NusB minibinder: one round of mutations after another

The target is the transcription antitermination protein NusB from Aquificota, possibly a single domain of it.

Target sequence: MRYRKGARDTAFLVLYRWDLRGENPGELFKEVVEEKNIKNKDAYEYAKKLVDTAVRHIEEIDSIIEKHLKGWSIDRLGYVERNALRLGVAELIFLKSKEPGRVFIDIVDLVKKYADEKAGKFVNGVLSAIYKAYITSSKEEKPSLKSE

Binder, starting design: QSIIEELIDEALELFEQVDIDDNFDELVAKGAFFQIVLNYYYPDDDEGYDEDDDDDDDEEDDEEDEEEFVKFILEHDEIFQLALKIYKERKAAQ

Folding the sequences together gives this model.
């Protein structure tokens, strides 16, 4: 049983609302947690960790995403696609998730849930390109230092 | 015959269906291909999860899973890139 899928859904909704409404992320987090009636402490803490990481690194995250949009501006993405990518980059690269396959699956499922199948394919394509660049860059620099 | 040859053939058929023309099409095609291979390796084994459930088994993130996934990504990206090269060469020969 995995509480992290629900935590990703929660974090996504917070990032989506932050992008759309421009309100305080901490207040939006409380709003989403209350609406979803989150009672699991681990899900709560992981969702908070995801949101805090994405918000803290948002400029670098957006820069990474934009490099892999093949000339598209991140501002041209739909809100679902943009914030699913932000969540995926935050978890895969900044938190250095030890379950990256599950992250991909859950992110694509989120995009299908809140948008459609083609959007899921698009997000999957961009996110896999980002992650491949990350692991390739890490191998070239210092392969023995990847385990932080 | 081989799984690699089958995946290349599936990718080529997918690229024809997408009718790859620009960089956006390539991203959609890449995502579609990767979704196919993810579904082979990660079937619906997450049924019955409950985000409100206090179950500590989810804390077992295994570094071995990460290493297997990195290998998976690199191998299937090689297959995708090879298929894309074949596809583009065939179009250029026209």
């Amino acid at each position: 049983m995995r509480y992290r899928k629900g935590a990703r859904d929660t974090a996504f909704l917070v990032l989506y609302r932050w992008d759309l409404r421009g309100e305080n992320p901490g207040e939006l987090f409380k709003e989403v947690v209350e609406e979803k009636n989150i009672k699991n402490k681990d899900a709560y803490e992981y969702a908070k960790k995801l949101v805090d990481t994405a918000v803290r690194h948002i400029e670098e995250i957006d820069s990474i995403i934009e490099k892999h949009l093949k000339g598209w501006s991140i501002d041209r993405l739909g809100y679902v696609e943009r914030n699913a990518l932000r969540l995926g980059v935050a978890e895969l690269i900044f938190l250095k998730s030890k379950e990256p396959g599950r992250v991909f699956i859950d992110i694509v499922d989120l995009v299908k849930k809140y948008a459609d199948e083609k959007a899921g394919k698009f997000v999957n394509g961009v996110l896999s390109a980002i992650y491949k660049a990350y692991i390739t860059s890490s191998k070239e620099e210092k392969p023995s230092l990847k385990s932080e | 015959q081989s799984i690699i040859e089958e995946l290349i053939d599936e990718a080529l058929e997918l690229f024809e269906q997408v009718d790859i023309d620009d960089n956006f099409d390539e991203l959609v095609a890449k995502g579609a291909f990767f979704q196919i291979v993810l579904n082979y390796y990660y079937p619906d084994d997450d049924e019955g999860y409950d985000e409100d459930d206090d179950d500590d088994d989810d804390e077992e993130d295994d570094e071995e899973d990460e290493e297997e996934f990195v290998k998976f990504i690199l191998e299937h990206d090689e297959i995708f890139q090879l298929a894309l090269k074949i596809y583009k060469e065939r179009k250029a020969a026209q």

Both the structures and the effects described here are computed, the effects by comparing a structure prediction model's interface scores between designs; nothing was measured.

How does the starting design, the first baseline, respond to Q17K/Q35E, with one mutation in helix 1 and the other in helix 2 of the binder?

Result: this mutant is predicted to bind better, and both mutations enter the baseline. Q35 makes only slight contact with the target's V108, K112, K121 and N124, whereas E35 forms a salt bridge with K112. Position 17 has no steady target contact before or after. A likely reason is charge: an acidic side chain suits this lysine-bearing surface better than a neutral one. Elsewhere, the binder's Y42 now packs on the target's G101, and D45 on R102.

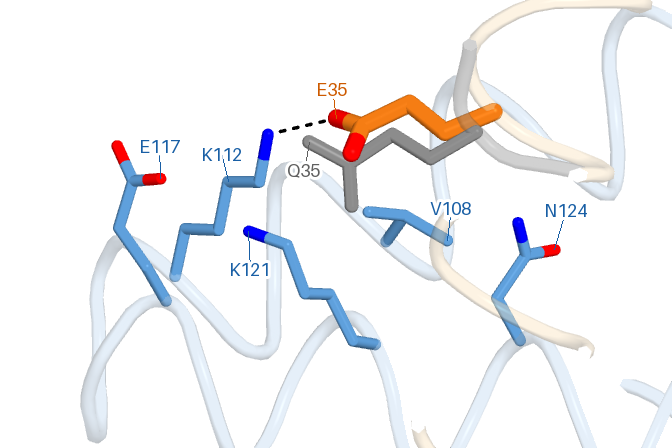
Q35E with the target's V108, K112, E117, K121 and N124; the old side chain is gray, the new one orange and the target's residues blue. Dashes in these pictures mark polar contacts in a single prediction; a bond that most other predictions lack is treated as absent in the text.

What does F24L/E47D do, trimming a side chain in helix 2 and another in helix 3?

Result: by the model, the mutant is much less likely to bind, so the baseline stays. F24 packs on the target's W72 and F122; L24 keeps W72 but loses F122. Position 47 has no steady target contact with either residue. The probable problem is that leucine is smaller and not aromatic, so it fills less of the space beside two aromatic residues. The binder's D45 also loses its packing on R102.

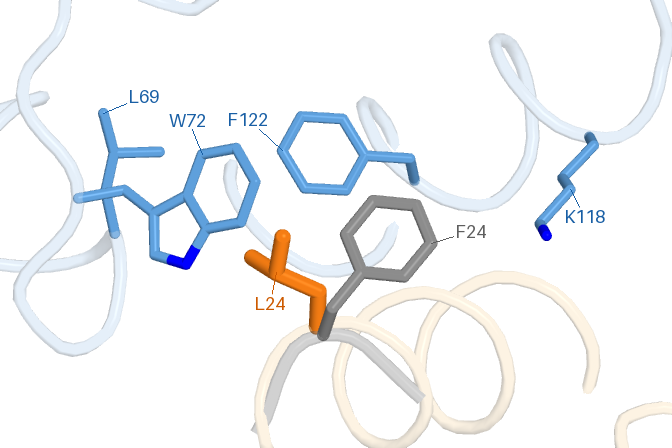
F24L beside the target's L69, W72, K118 and F122.

L38I/E66Q makes two modest swaps, in helices 2 and 5. Which way does the prediction move?

Result: it moves down; the mutant is predicted to bind worse, and the baseline is unchanged. The local contacts don't explain this well. L38 packs on the target's F104, and I38 packs on both F104 and I105. E66 packs on P100, while the side chain of Q66 instead hydrogen-bonds to the backbone of S97. The losses lie elsewhere: K30 no longer packs on S128, and D45 gives up both its packing on R102 and its salt bridge with it.

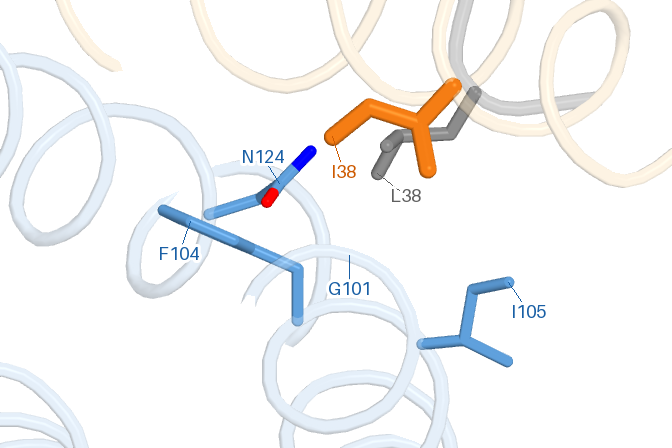
L38I with the target's G101, F104, I105 and N124.

Next comes E47W/D77L, which replaces two acidic residues with hydrophobic ones, in helices 3 and 5. Is the mutant more or less likely to bind?

Result: far less likely, by the model, which settles on no reliable placement for it. The baseline stands. There, D77 packs on the target's K132 and forms a salt bridge with it, while E47 has no steady contact. Uncharged leucine cannot make that salt bridge, which may contribute, but the two mutations cannot be separated.

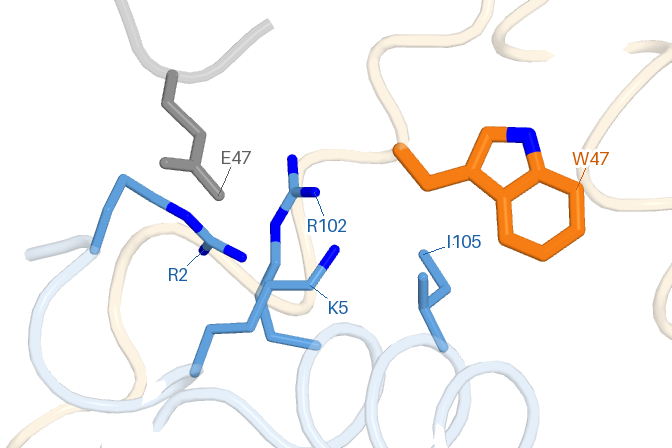
E47W laid onto the earlier design's pose, with the target's R2, K5, R102 and I105.

What if L27S/G31K changes two positions one turn apart in helix 2?

Result: the mutant is predicted to bind much worse, again without a dependable pose, and is set aside. In the baseline, L27 packs on the target's K70, F122 and V126, and the backbone of G31 hydrogen-bonds to N124. Serine is small and polar, so it is a poor substitute for leucine's hydrophobic packing; lysine is far bulkier than glycine. Either change could be responsible, or both.

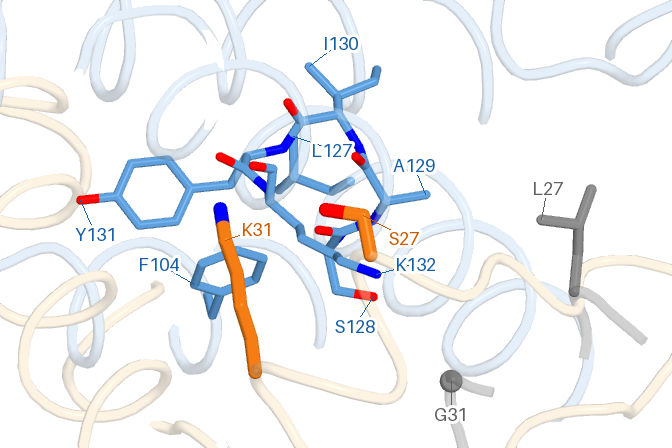
L27S and G31K laid onto the earlier design's pose, with the target's F104, L127, S128, A129, I130, Y131 and K132.

I4E/K30R places a new acid in helix 1 and trades one basic residue for another in helix 2. How does it compare?

Result: the mutant is predicted to bind better, and both mutations join the baseline. K30 packs on the target's G125, S128 and A129. R30 keeps that packing, and its side chain adds hydrogen bonds to the backbone of G125 and S128 and another to S128 itself. Arginine's larger polar end group plausibly offers more ways to bond here. Position 4 touches nothing steadily. Elsewhere, the side chain of N23 gains a hydrogen bond to the backbone of K70, and E35 a salt bridge with K121, though it now lies near the like-charged E117. F34 loses F104, and D45 loses its packing on R102.

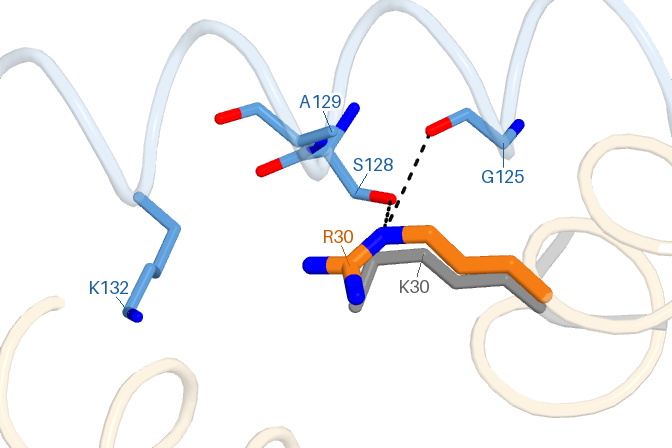
K30R with the target's G125, S128, A129 and K132.

Four mutations arrive together in V28Y/A32V/E66D/F69K, two in helix 2 and two in helix 5. What is the combined effect?

Result: a large drop; the mutant is much less likely to bind, by the model, and the baseline holds. F69 packs on the target's P100, G101, F104 and Y131, and K69 has no steady contact with any of them. D66 likewise loses the salt bridge with K98 and the packing on P100 that E66 makes. In helix 2, Y28 exchanges F122 for K121 while keeping K118, and V32 still packs on K121. Putting a charged lysine where an aromatic ring met a largely hydrophobic patch is a plausible cause, but the whole pose shifts and no single mutation can be blamed.

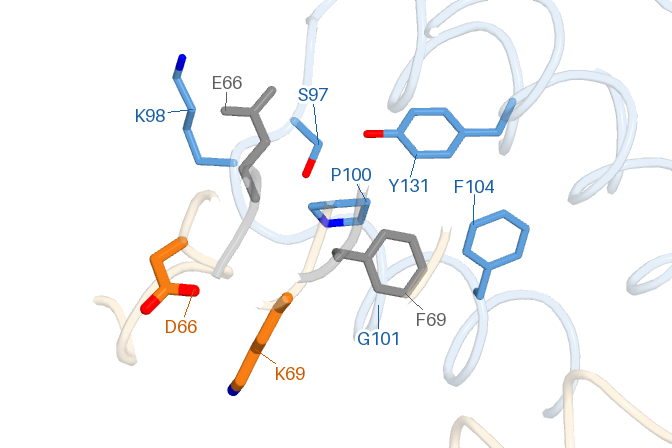
E66D and F69K with the target's S97, K98, P100, G101, F104 and Y131.

F24Y/L74F adds a hydroxyl to one ring in helix 2 and puts a new ring in helix 5. Better or worse?

Result: worse, according to the prediction, so neither mutation is kept. The direct contacts actually grow: F24 packs on the target's F122, and Y24 on W72, K118 and F122; L74 packs on K132 and I135, and F74 reaches T136 as well. The contacts at these two positions therefore do not account for the result. Elsewhere, R30 stops packing on S128 and E35 loses its salt bridge with K121, although F34 regains F104.

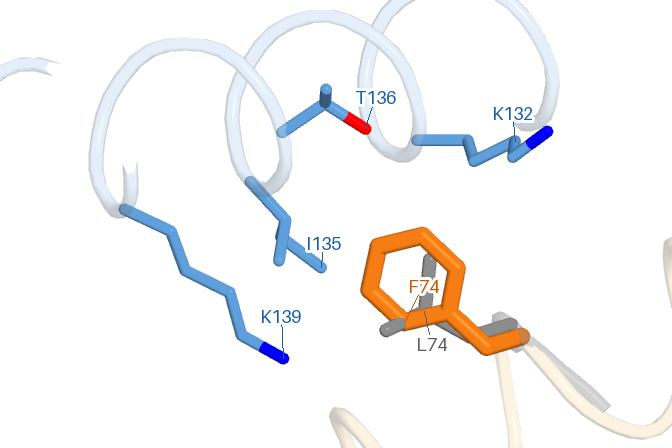
L74F with the target's K132, I135, T136 and K139.

R30K/D57T restores the starting residue at position 30 and changes a loop position. Where does that leave the design?

Result: predicted to bind worse than the baseline, which keeps R30. K30 still packs on the target's G125 and A129, but the arginine's hydrogen bonds and its packing on S128 are gone. Position 57 makes only slight contact with M1 either way. Lysine's smaller polar end probably cannot replace all of arginine's bonds. L74 also loses its packing on K132.

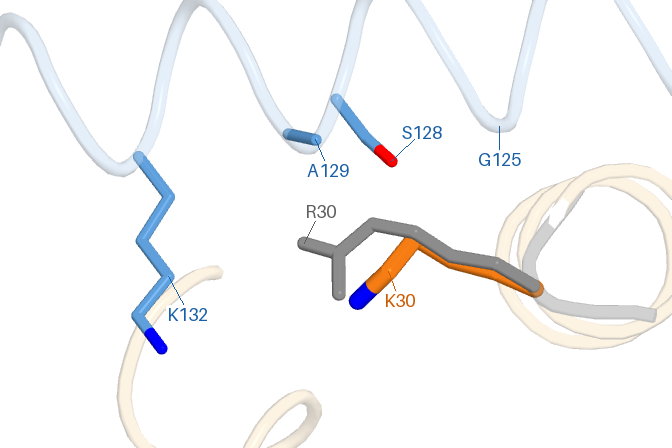
R30K with the target's G125, S128, A129 and K132.

What follows from R30N/F34Y/D62S/E66L, with changes in helices 2, 4 and 5?

Result: the mutant is predicted to bind far worse, and the baseline remains. N30 packs only on the target's G125 and makes none of R30's hydrogen bonds; asparagine is shorter and uncharged, a likely part of the cost. Y34 packs on F104, N124 and S128, where F34 has only S128. S62 removes a like-charge approach to E99, and L66 keeps P100 but not the salt bridge with K98. With four mutations at once, the blame cannot be divided.

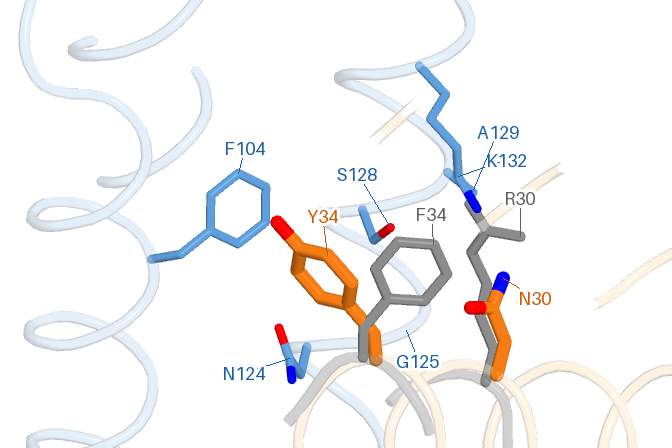
R30N and F34Y with the target's F104, N124, G125, S128, A129 and K132.

And E66L/E67D, at two neighboring positions in helix 5?

Result: no real difference; the model rates the mutant about as likely to bind, and the baseline is left as it is. E66 forms a salt bridge with the target's K98 and packs on P100. L66 packs on both residues instead, so hydrophobic contact may make up for the lost charge pairing. Position 67 has no steady contact before or after. I73 loses its packing on K132.

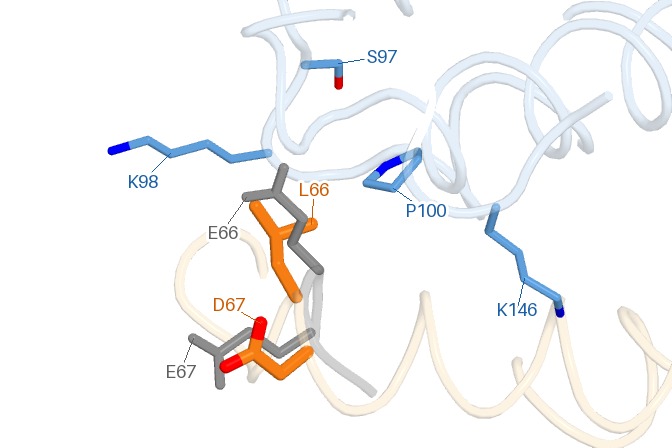
E66L and E67D with the target's S97, K98, P100 and K146.

Does D45G/E59D, in helices 3 and 4, shift the prediction?

Result: hardly at all; predicted binding is about the same, and the mutations are not carried forward. D45 has only slight contact with the target's R102, and E59 with M1; G45 and D59 have no steady contact. So little was at stake at either site that a small effect is unsurprising. The salt bridge between E35 and K121 also disappears.

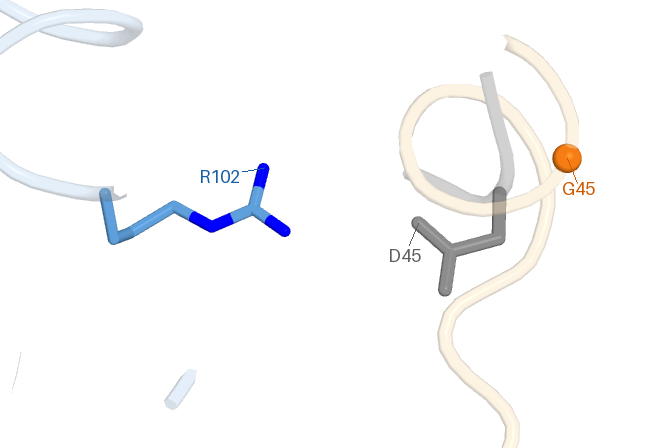
D45G with the target's R102.

F34H/D54E/F69L/L74I alters helix 2, a loop and helix 5. What does the model make of it?

Result: the mutant is much less likely to bind, by its estimate, and the baseline stays put. H34 gains packing on the target's F104 and N124, plus a hydrogen bond to N124, while keeping S128. But L69 retains only P100 of the four residues F69 packs on, and I74 keeps I135 without K132. Position 54 makes no steady contact. The smaller, non-aromatic leucine at 69 is a plausible weakness, though not an isolated one.

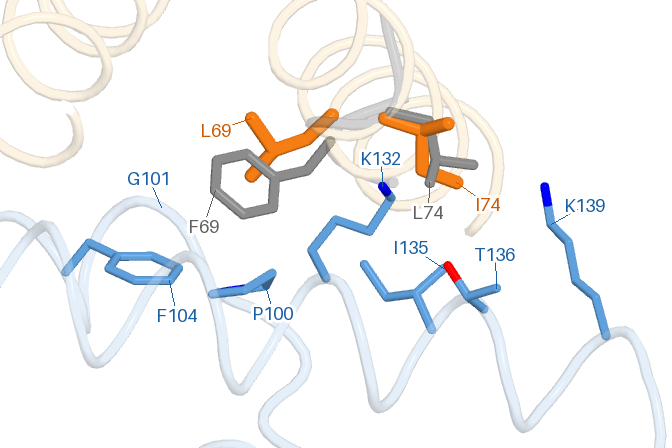
F69L and L74I with the target's P100, G101, F104, K132, I135, T136 and K139.

V28I/E35M/D58N/E66I replaces two acids with hydrophobic residues, among other changes. What is the verdict?

Result: about even with the baseline, by the model, so nothing is adopted. M35 packs on the target's V108, K121 and N124 in place of E35's salt bridges with K112 and K121. I28 adds K121 to the K118 and F122 that V28 packs on. I66 packs on K98 and P100 without a salt bridge, and N58 loses a slight contact with M1. Hydrophobic packing may offset the lost charge pairs. Elsewhere, N23 loses its hydrogen bond to K70's backbone, E26 its salt bridge with K70, and F34 its packing on S128.

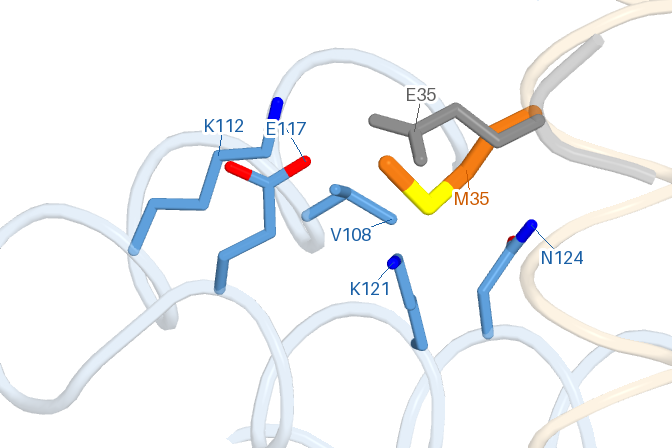
E35M with the target's V108, K112, E117, K121 and N124.

F24Y returns in new company: F24Y/D45L/K71E/E75L. How does this combination fare?

Result: it is predicted to bind better, and all four mutations enter the baseline. L45 packs on the target's G101, R102 and I105, and its backbone hydrogen-bonds to R102, where D45 made only slight contact. Y24 packs on W72, K118 and F122, against F122 alone for F24. Positions 71 and 75 have no steady contact. Leucine's hydrophobic side chain plausibly suits I105, but the pose shifts too, so credit stays shared. F34 gains F104 and N124, and L38 gains I105, while R30 loses packing on S128 and E35 its salt bridge with K121.

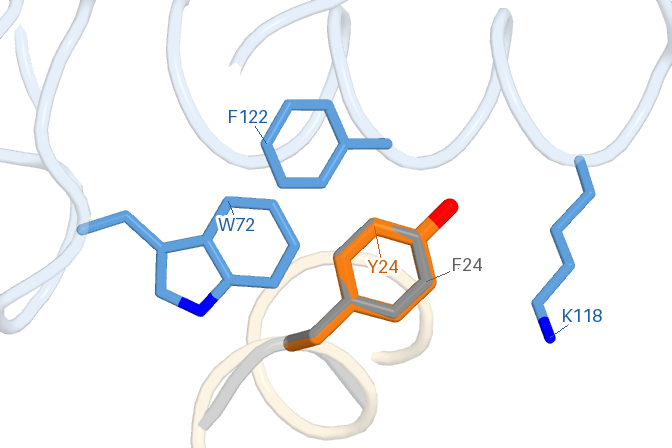
F24Y with the target's W72, K118 and F122.

Now Y24F/R30E/V70I/I73F, two mutations in helix 2 and two in helix 5. Up or down?

Result: down; the mutant is predicted to bind worse, and the baseline is retained. E30 packs only on the target's G125, without R30's hydrogen bonds or its packing on A129. F24 keeps F122 but loses W72 and K118. I70 packs on I135 just as V70 does, and F73 adds S128 to Y131, K132 and I135. Reversing the charge at position 30 may well matter, but it is not tested alone.

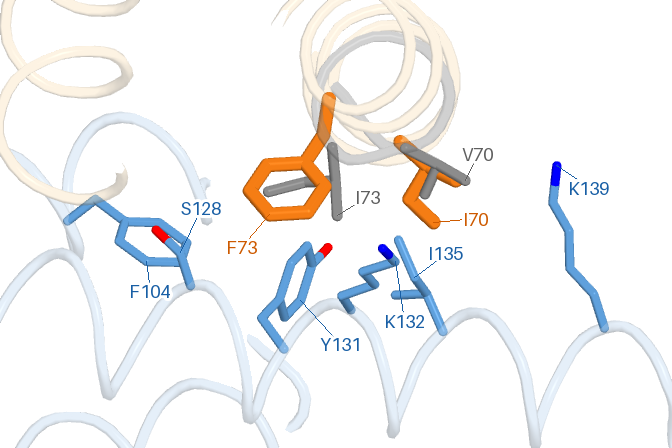
V70I and I73F with the target's F104, S128, Y131, K132, I135 and K139.

What does G31P/F34V do to the middle of helix 2?

Result: the mutant is far less likely to bind, by the model, and has no trustworthy pose. The baseline is kept. There, the backbone of G31 hydrogen-bonds to the target's N124, and F34 packs on F104, N124 and S128. Valine is smaller than phenylalanine and lacks its ring, so weaker packing is a reasonable suspicion; the proline could equally be at fault.

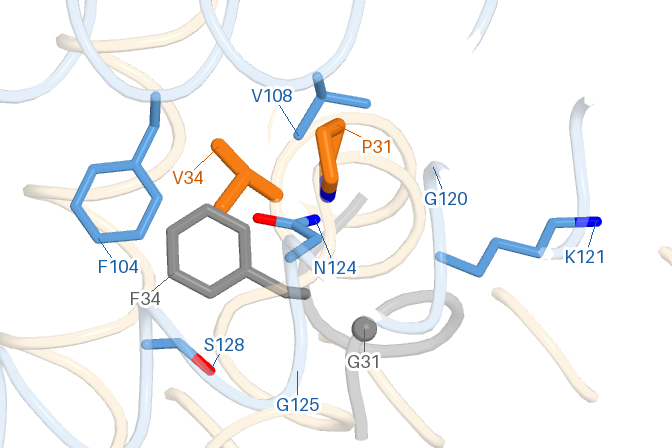
G31P and F34V laid onto the earlier design's pose, with the target's F104, V108, G120, K121, N124, G125 and S128.

Finally, how does N23Q/E35L/G48E/F69L compare?

Result: it is predicted to bind worse, and the baseline stands. Q23 still packs on the target's K70 but loses N23's hydrogen bond to its backbone. L35 packs on V108 and N124, giving up the salt bridge with K112. E48 gains a salt bridge with K5 but sits near the like-charged D109. L69 again keeps only P100, and its smaller, non-aromatic side chain may be part of the cost.

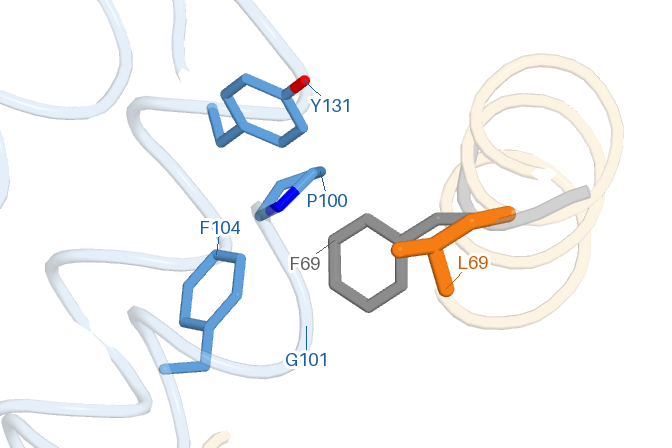
F69L with the target's P100, G101, F104 and Y131.

The best design is therefore the baseline set by F24Y/D45L/K71E/E75L, which also carries Q17K/Q35E and I4E/K30R. It is predicted to bind far better than the starting design.

Binder, final design: QSIEEELIDEALELFEKVDIDDNYDELVARGAFFEIVLNYYYPDLDEGYDEDDDDDDDEEDDEEDEEEFVEFILLHDEIFQLALKIYKERKAAQ

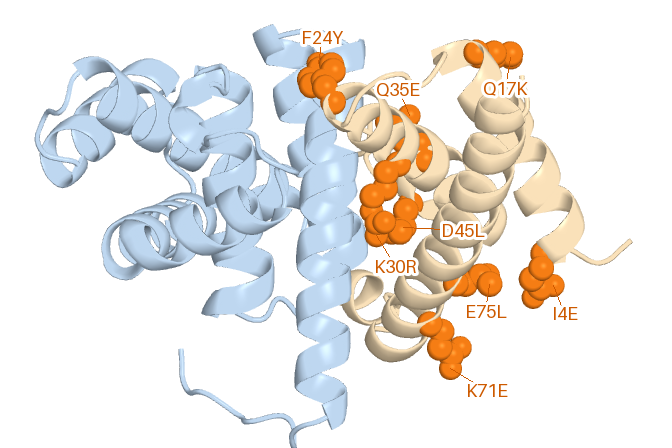
The whole final complex, with the target pale blue, the binder pale orange and the side chains that differ from the start as orange spheres.

What, then, does this target want from a binder? The predictions favor a helix 2 that presents an aromatic residue at 24, near W72 and F122, and leucine at 27, near F122 and V126. Both F and Y appear at 24 in strong designs, so the hydroxyl's value is unsettled. Glycine at 31 and phenylalanine at 34 are best kept: every mutant that changes either one fares far worse, though always with other mutations present.

Position 30 favors arginine, which can both pack and hydrogen-bond around G125 and S128; K, N and E all appear there in weaker mutants. Position 35 favors an acid facing K112, but M is tolerated in one combination, so the charge is helpful rather than clearly essential. Acids at 26 and 77 pair with K70 and K132.

In helix 5, phenylalanine at 69 suits the patch formed by P100, G101, F104 and Y131; avoid lysine there, and be wary of leucine. Hydrophobic residues at 70, 73 and 74 cover I135 and K132, and enlarging them brings no demonstrated gain. Position 66 accepts an acid or a hydrophobic residue. At 45, leucine looks promising beside I105, although its benefit is not isolated. Above all, the predictions count against losing hydrophobic bulk at the center, and more contacts at a mutated position do not guarantee a better prediction.